Minibinder variants against D-beta-D-heptose 1-phosphate adenylyltransferase

An arginine in a surface loop marks this site on bacterial D-beta-D-heptose 1-phosphate adenylyltransferase, forming a basic patch with a lysine beside a helix rich in leucine and isoleucine. All structures and changes in binding described here were predicted by computation, and none was measured.

Target sequence: MGKLCRSDAELQCELEPLRRAGKQIVTTNGCFDIVSYAHLVMLREAKSQGEILVVGVNSDLSVNKLKGPTRPIRPELERASIIAAFDIVDFVILFDEKDCTDFVTRVRPNVHVNDASYGEDCIESQAVKECGGRLYLVPKFEWESNTQLLERIKTLL

Starting binder sequence: SMIVDLVREVFKDPKKRVQFLNILLIEVGTDDLIDYVYDEVKAGDPELYEELVAAILEYKDAQ

Predicted structure:
């Protein structure tokens, strides 16, 4: 349902009329290498904060910079296409920078959404404030723990 | 740590190594779990960590 934009220029062309119409634009971002239920919860929370959800996906280059040579497991077009398939996602764009600050600056969202673990002083918080937006931290959601997952892995071996 | 012991034991057997990576990277794992395994192994057994990295890179090339 969502559109995977091929460039920043294409994304801006899509957003410009929505912004003029007063639509509330929300951003969130991530690697989305192994998509999980926790990712869906975060995307739903992000969509609930506005009308247009723009998801920034770390490119392969960006993930390499952030997590080293073993990541990503899945290539960027696969990861971005999976995210774009969610009906709550309106636009997807890849970004090459190590962090999302430039992505946020380019979109100029009304709301930027992070997991609460990042805190109010995340690296992009200044960019969000400078564009007149607000930071929304997703309330804690309990999902399967690493201990539970590891016990399951041990059982399967 | 339990993770270090598990990886150390699994990495003794090439078949279990492949099975472990399939389970971790495809069937059960999450972004958080993978990061947790990396951090624990790197801290607890740096030489095993290098083996883990090499195995994952080989796994990715085979995909």
């Amino acid at each position: 349902m969502g559109k995977l934009c091929r460039s920043d220029a294409e994304l801006q062309c899509e957003l410009e009329p929505l912004r003029r119409a007063g639509k509330q634009i929300v951003t969130t971002n991530g690697c989305f290498d192994i998509v999980s239920y926790a990712h869906l919860v975060m995307l739903r929370e992000a969509k609930s904060q506005g009308e247009i959800l723009v998801v920034g996906v770390n490119s392969d280059l960006s993930v390499n910079k952030l997590k080293g040579p073993t990541r990503p497991i899945r290539p960027e077009l696969e990861r971005a296409s999976i995210i774009a398939a969610f009906d709550i996602v309106d636009f997807v764009i890849l970004f090459d920078e190590k962090d999302c600050t430039d992505f946020v600056t380019r979109v100029r969202p009304n709301v930027h959404v992070n997991d609460a673990s990042y805190g109010e002083d995340c690296i992009e918080s200044q960019a969000v404030k400078e564009c007149g937006g607000r930071l929304y931290l997703v309330p804690k959601f309990e999902w399967e723990s690493n201990t539970q997952l590891l016990e399951r892995i041990k059982t399967l071996l | 740590s339990m993770i270090v012991d598990l990886v150390r034991e699994v990495f003794k057997d090439p078949k279990k190594r492949v099975q472990f990576l399939n389970i971790l990277l495809i069937e059960v794992g999450t972004d958080d779990l993978i990061d947790y395994v990396y951090d624990e192994v790197k801290a607890g057994d740096p030489e095993l960590y290098e083996e883990l990295v090499a195995a994952i890179l080989e796994y990715k090339d085979a995909q």

The starting binder laid its first two helices mainly against target residues Leu149 to Leu157. Its third helix reached across to the target's Lys67 and Arg71, and its fourth met the loop from Pro69 to Ile73. Each design was compared with the template, meaning the best design up to that point.

The first design changed binder aspartate 35, which formed salt bridges with target Lys67 and Arg71, to glutamate. Predicted binding was essentially unchanged, and the template kept aspartate. Glutamate made both bridges too, so its extra length apparently added nothing.

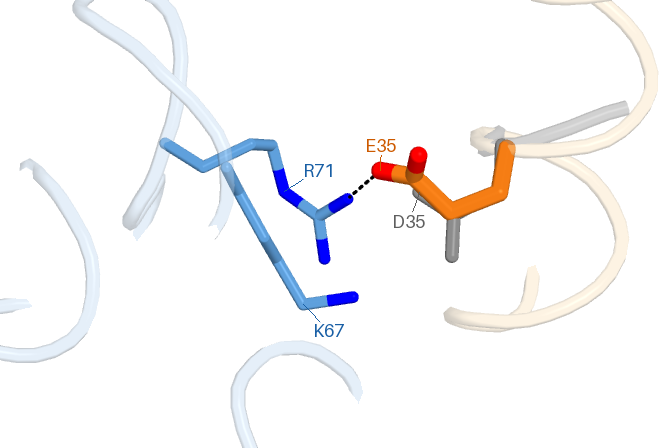
Aspartate 35 to glutamate beside target Lys67 and Arg71, with the old side chain gray, the new one orange and target residues blue. Dashes in these pictures mark polar contacts in a single prediction; the text follows the consensus of the predictions, so the two can differ.

In the binder's fourth helix, isoleucine 56, which rested on target Thr70, was mutated to threonine. The modelled interface improved, and this design became the template. Threonine still touched Thr70, and binder Asp31 gained contact with target His39, although several contacts disappeared, including the hydrogen bond from binder Tyr38 to Thr70. A smaller, polar residue may suit this polar neighbor, but the contacts did not settle the reason.

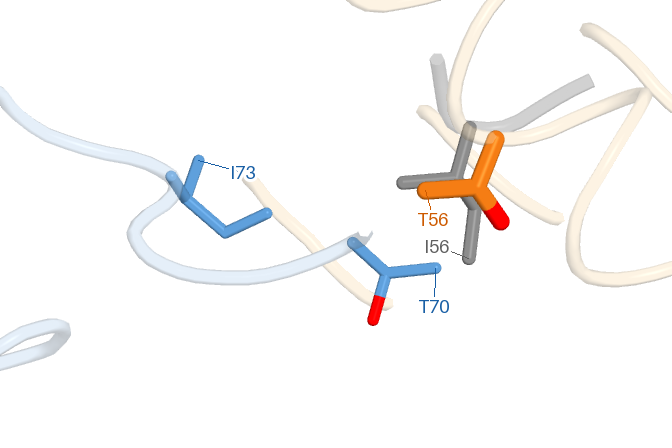
Isoleucine 56 to threonine, with target Thr70 and Ile73.

Binder leucine 57, which lay against target Pro69, was changed to phenylalanine. The result was a poorer predicted binder and was set aside. The ring still met Pro69, and binder Gln19 gained contacts with target Leu156 and Leu157, while Asp31 lost its contact with target His39. The extra bulk may have shifted how the binder sat.

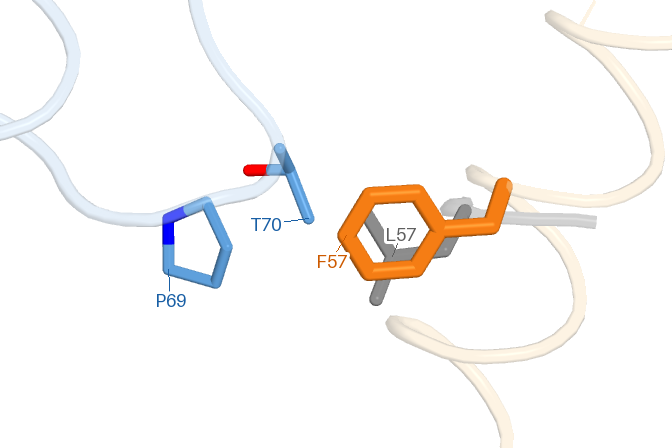
Leucine 57 to phenylalanine, with target Pro69 and Thr70.

Mutating leucine 25 to lysine altered a binder residue that leaned on target Ile73. Predicted binding was reduced, so leucine stayed. Lysine still reached Ile73, but binder Lys60 lost a hydrogen bond to the backbone of target Thr70. A charged side chain was probably a poorer partner for the nonpolar isoleucine.

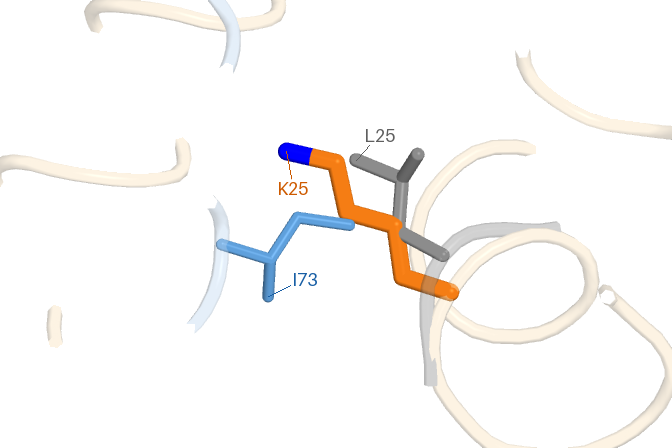
Leucine 25 to lysine, with target Ile73.

Binder leucine 33, nestled against target Asn146, Leu149 and Leu150, was changed to asparagine. The modelled interface deteriorated sharply, and the mutation was dropped. The binder could no longer be placed reliably, plausibly because a short polar amide could not replace the hydrophobic packing against the two target leucines.

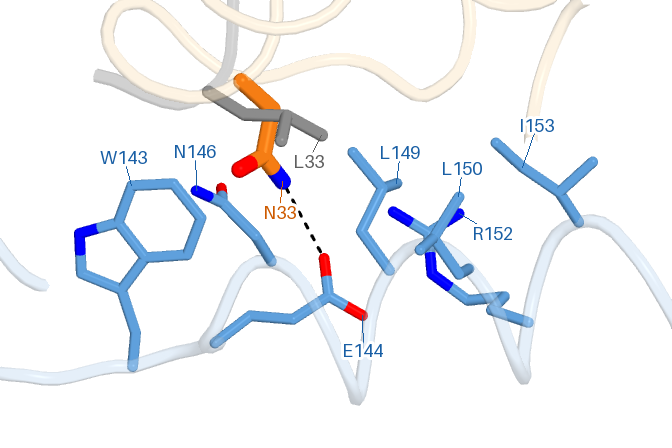
Leucine 33 to asparagine, with target residues including Asn146, Leu149 and Leu150.

The binder's isoleucine 34, then in contact with target Arg71, was mutated to tyrosine. This design was expected to be a much weaker binder and was not kept. Its position on the target was uncertain; the large ring may not have fitted beside the arginine's loop.

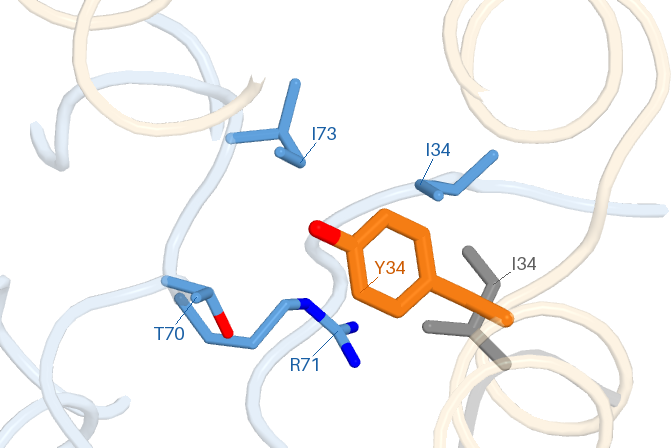
Binder isoleucine 34 to tyrosine, with target Ile34, Thr70, Arg71 and Ile73.

Glycine 29, in a binder loop that only grazed target Ile34, was changed to leucine. Predicted binding was greatly reduced, and glycine remained. No dependable model of the complex emerged. Glycine allows backbone angles that other residues resist, and the turn between the second and third helices may have needed them.

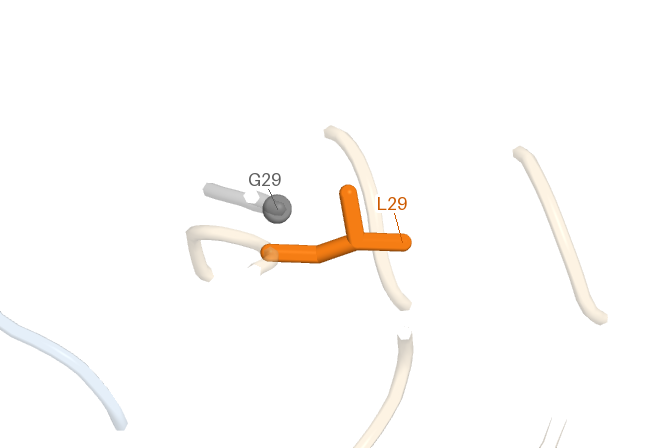
Glycine 29 to leucine, with no target residue near enough to be drawn.

Binder aspartate 31 was mutated to glutamate. The aspartate had hydrogen-bonded to the backbone of target Asp33 and Ile34, touched His39 and paired with Arg71, while lying near the negative charge of Asp33. The design was a better predicted binder and became the template. Glutamate hydrogen-bonded to His39 and paired with target Lys67 instead of Arg71. Its longer reach probably moved the charge away from the Asp33 side chain and toward these partners.

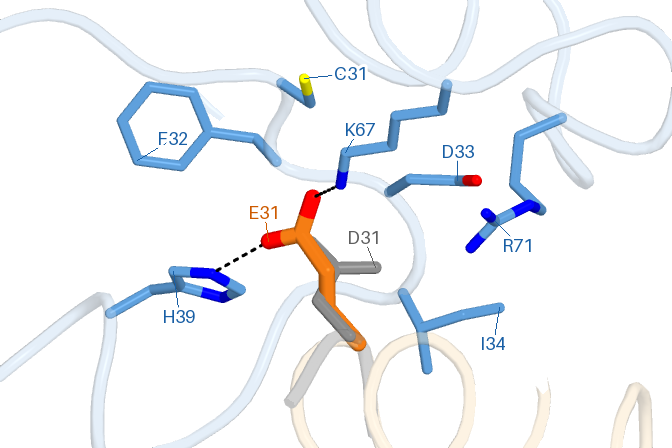
Aspartate 31 to glutamate, with target residues including Asp33, His39, Lys67 and Arg71.

In the binder's first helix, isoleucine 3, which sat against target Leu150, was changed to alanine. Predicted binding was improved, and the mutation was carried forward. Alanine hardly reached Leu150, but binder Met2 now met target Leu150 and Glu151, and binder Gln19 hydrogen-bonded to the backbone of target Leu156. Removing bulk may have let neighboring residues settle onto the target helix.

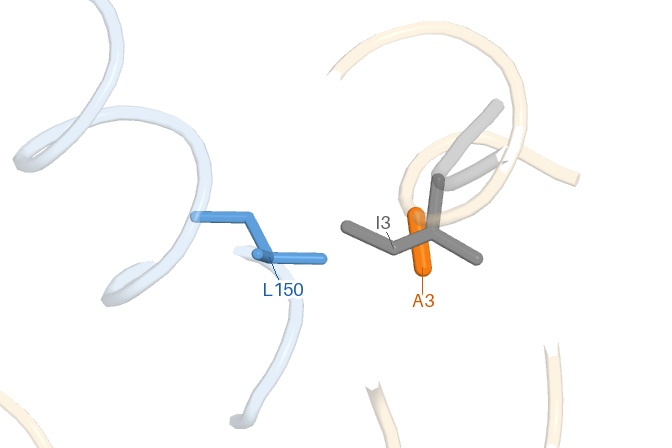
Isoleucine 3 to alanine, with target Leu150.

Binder isoleucine 34, which in this template touched target Ile34 and Arg71, was shortened to valine. The modelled interface was about as good as before, and isoleucine was retained. Valine touched only target Ile34, while binder Glu31 switched its salt bridge from Lys67 to Arg71. Small gains and losses seemed to cancel.

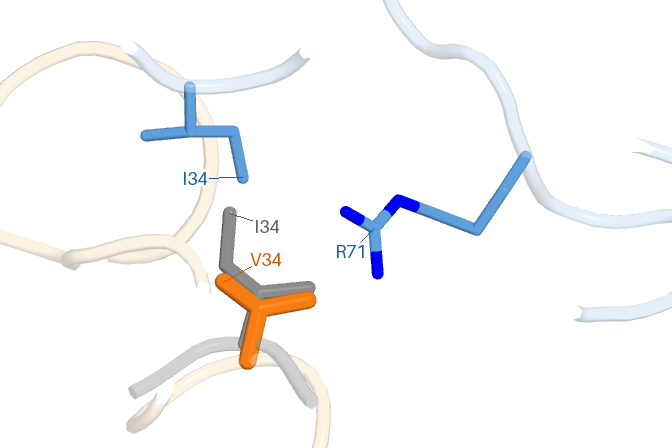
Binder isoleucine 34 to valine, with target Ile34 and Arg71.

Aspartate 35 to glutamate was tried again on the updated template, where the binder's aspartate still bridged target Lys67 and Arg71. This time the mutation was expected to hurt, and it was not adopted. Glutamate kept only the Lys67 bridge, and binder Glu31 lost its own bridge to that lysine. With glutamate now at position 31, two long acids may have competed for one partner, which would explain why the same mutation had been neutral earlier.

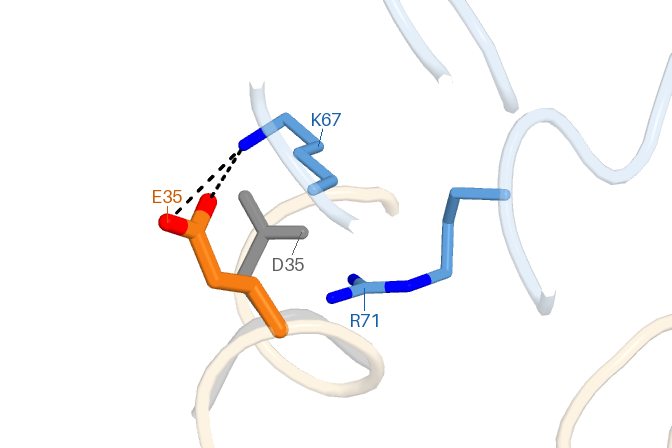
Aspartate 35 to glutamate, with target Lys67 and Arg71.

Binder leucine 6, which lay along target Lys154, was mutated to lysine. The design was a far poorer predicted binder and was discarded. The new lysine touched target Leu150 and formed a salt bridge with Glu151, but it sat near the positive charge of Lys154, and binder Met2 lost contact with Glu151. Repulsion and lost nonpolar packing probably outweighed the new bridge.

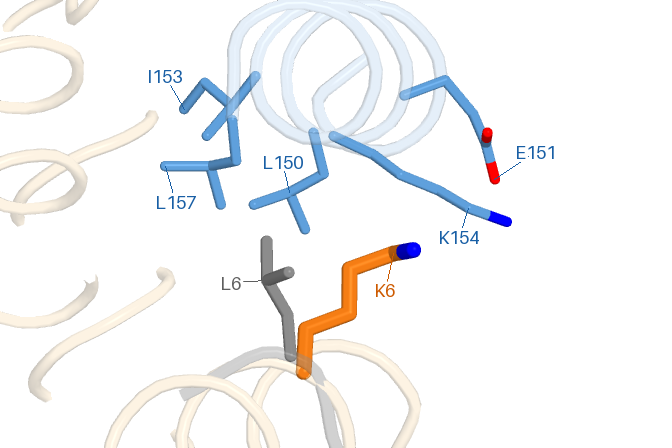
Leucine 6 to lysine, with target residues including Leu150, Glu151 and Lys154.

Binder glutamate 31 was changed to arginine. In the template it hydrogen-bonded to target His39 and the backbone of Phe32 and Asp33, and paired with Lys67. Predicted binding fell steeply, so glutamate stayed. The binder had no reliable placement, consistent with a positive group that could not accept those hydrogen bonds and would face the basic patch.

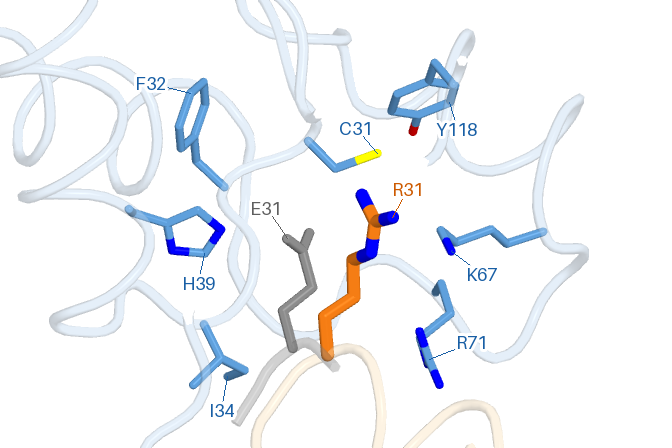
Glutamate 31 to arginine, with target residues including Phe32, His39, Lys67 and Arg71.

Glutamate 31 to tyrosine put a neutral ring among the same target backbone groups, His39 and Lys67. The design was expected to be a far weaker binder and was rejected. Its binding arrangement was also uncertain. Taken together, the variants suggested that this position needed an acid and tolerated bulky replacements poorly.

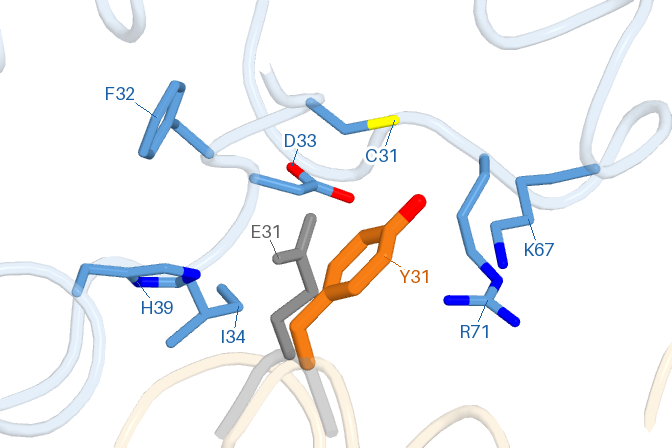
Glutamate 31 to tyrosine, with target residues including Asp33, His39, Lys67 and Arg71.

Binder leucine 57, still resting on target Pro69, was mutated to tyrosine. The modelled interface deteriorated, and leucine was kept. Tyrosine touched Pro69 and nothing changed elsewhere, so the contacts offered no explanation, though the result matched that of phenylalanine.

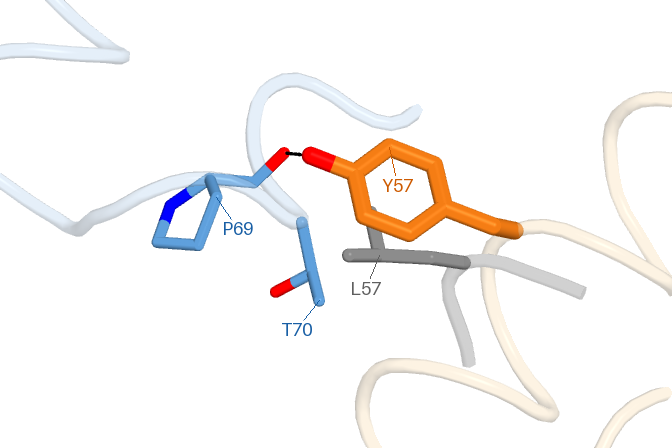
Leucine 57 to tyrosine, with target Pro69 and Thr70.

Glycine 29 to valine returned to the binder loop that skimmed target Ile34. Predicted binding was sharply reduced, and the template stood. Valine made only glancing contact with target Ile34 and Ile153. As with leucine, strain in the binder's turn seemed a likelier cause than any lost contact.

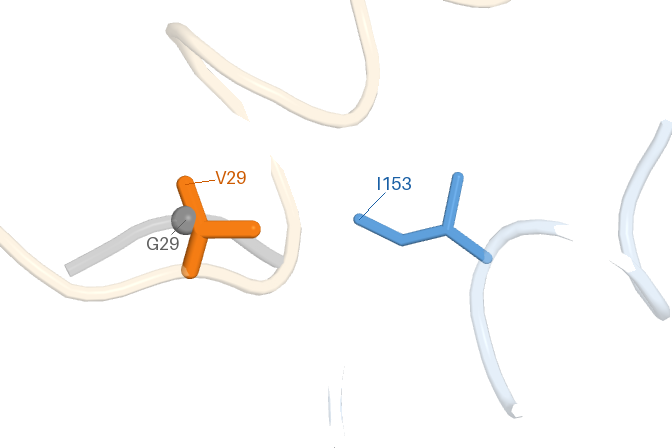
Glycine 29 to valine, with target Ile153.

Binder isoleucine 23, set against target Ile153, Leu156 and Leu157, was changed to leucine. This design was expected to be a stronger binder and became the template. Leucine kept the same partners, while binder Leu24 gained contact with target Ile153, and binder Val28 with target Leu149 and Arg152. Binder Gln19 and Glu31 each gave up hydrogen bonding to a target backbone group. Moving the side chain's branch outward may have let the helices fit more closely.

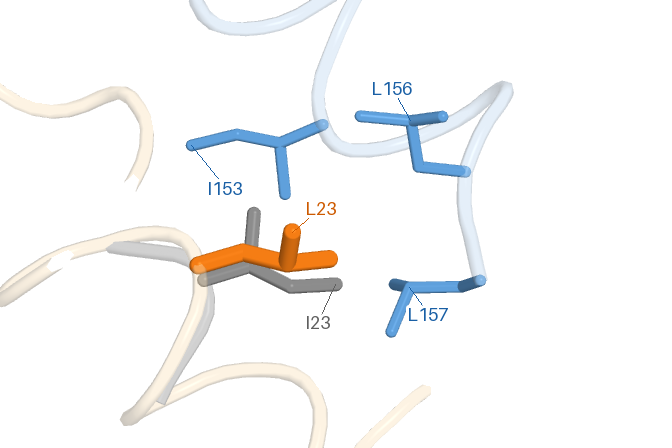
Isoleucine 23 to leucine, with target Ile153, Leu156 and Leu157.

Binder methionine 2, which touched target Leu150 and Glu151, was mutated to glutamate. Predicted binding was about unchanged, and methionine remained. Glutamate kept contact with Leu150 and hydrogen-bonded to target Thr147, apparently an even trade.

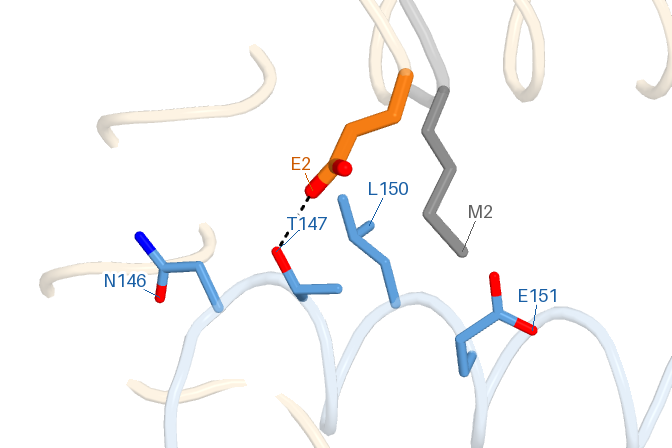
Methionine 2 to glutamate, with target Asn146, Thr147, Leu150 and Glu151.

The best design combined isoleucine 3 to alanine, isoleucine 23 to leucine, aspartate 31 to glutamate and isoleucine 56 to threonine. It was a far better predicted binder than the start, and its interface was modelled with confidence.

Best binder sequence: SMAVDLVREVFKDPKKRVQFLNLLLIEVGTEDLIDYVYDEVKAGDPELYEELVAATLEYKDAQ

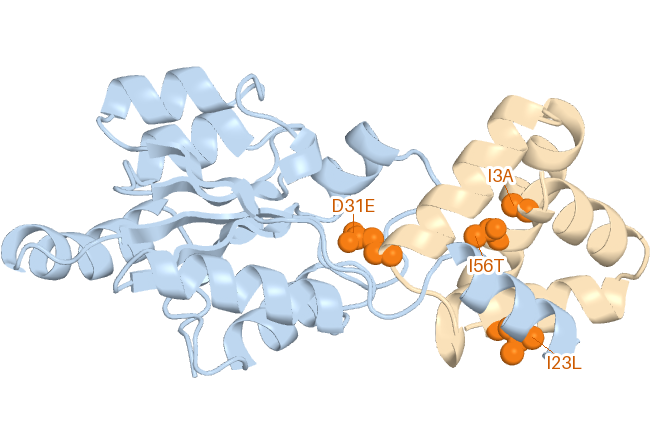
The whole final complex, with the target pale blue, the binder pale orange and side chains that differ from the start as orange spheres.

Overall, the predictions favored nonpolar side chains along the target helix from Leu149 to Leu157, supplied by binder Leu6, Phe20, Leu23, Leu24, Val28 and Leu33. At the basic patch they favored acids of particular lengths: glutamate at binder position 31 for target His39 and Lys67, and aspartate at 35 for Lys67 and Arg71. Against the target loop they preferred leucine at 25, threonine at 56 and leucine at 57. They also favored alanine at 3 and glycine at 29, while position 34 accepted isoleucine or valine and position 2 methionine or glutamate.

The predictions argued against lysine at binder positions 6 and 25, a polar amide at 33, arginine or tyrosine at 31, aromatic rings at 34 and 57, and branched side chains at 29. They also disfavored lengthening the acid at 35 in a template that already carried glutamate at 31.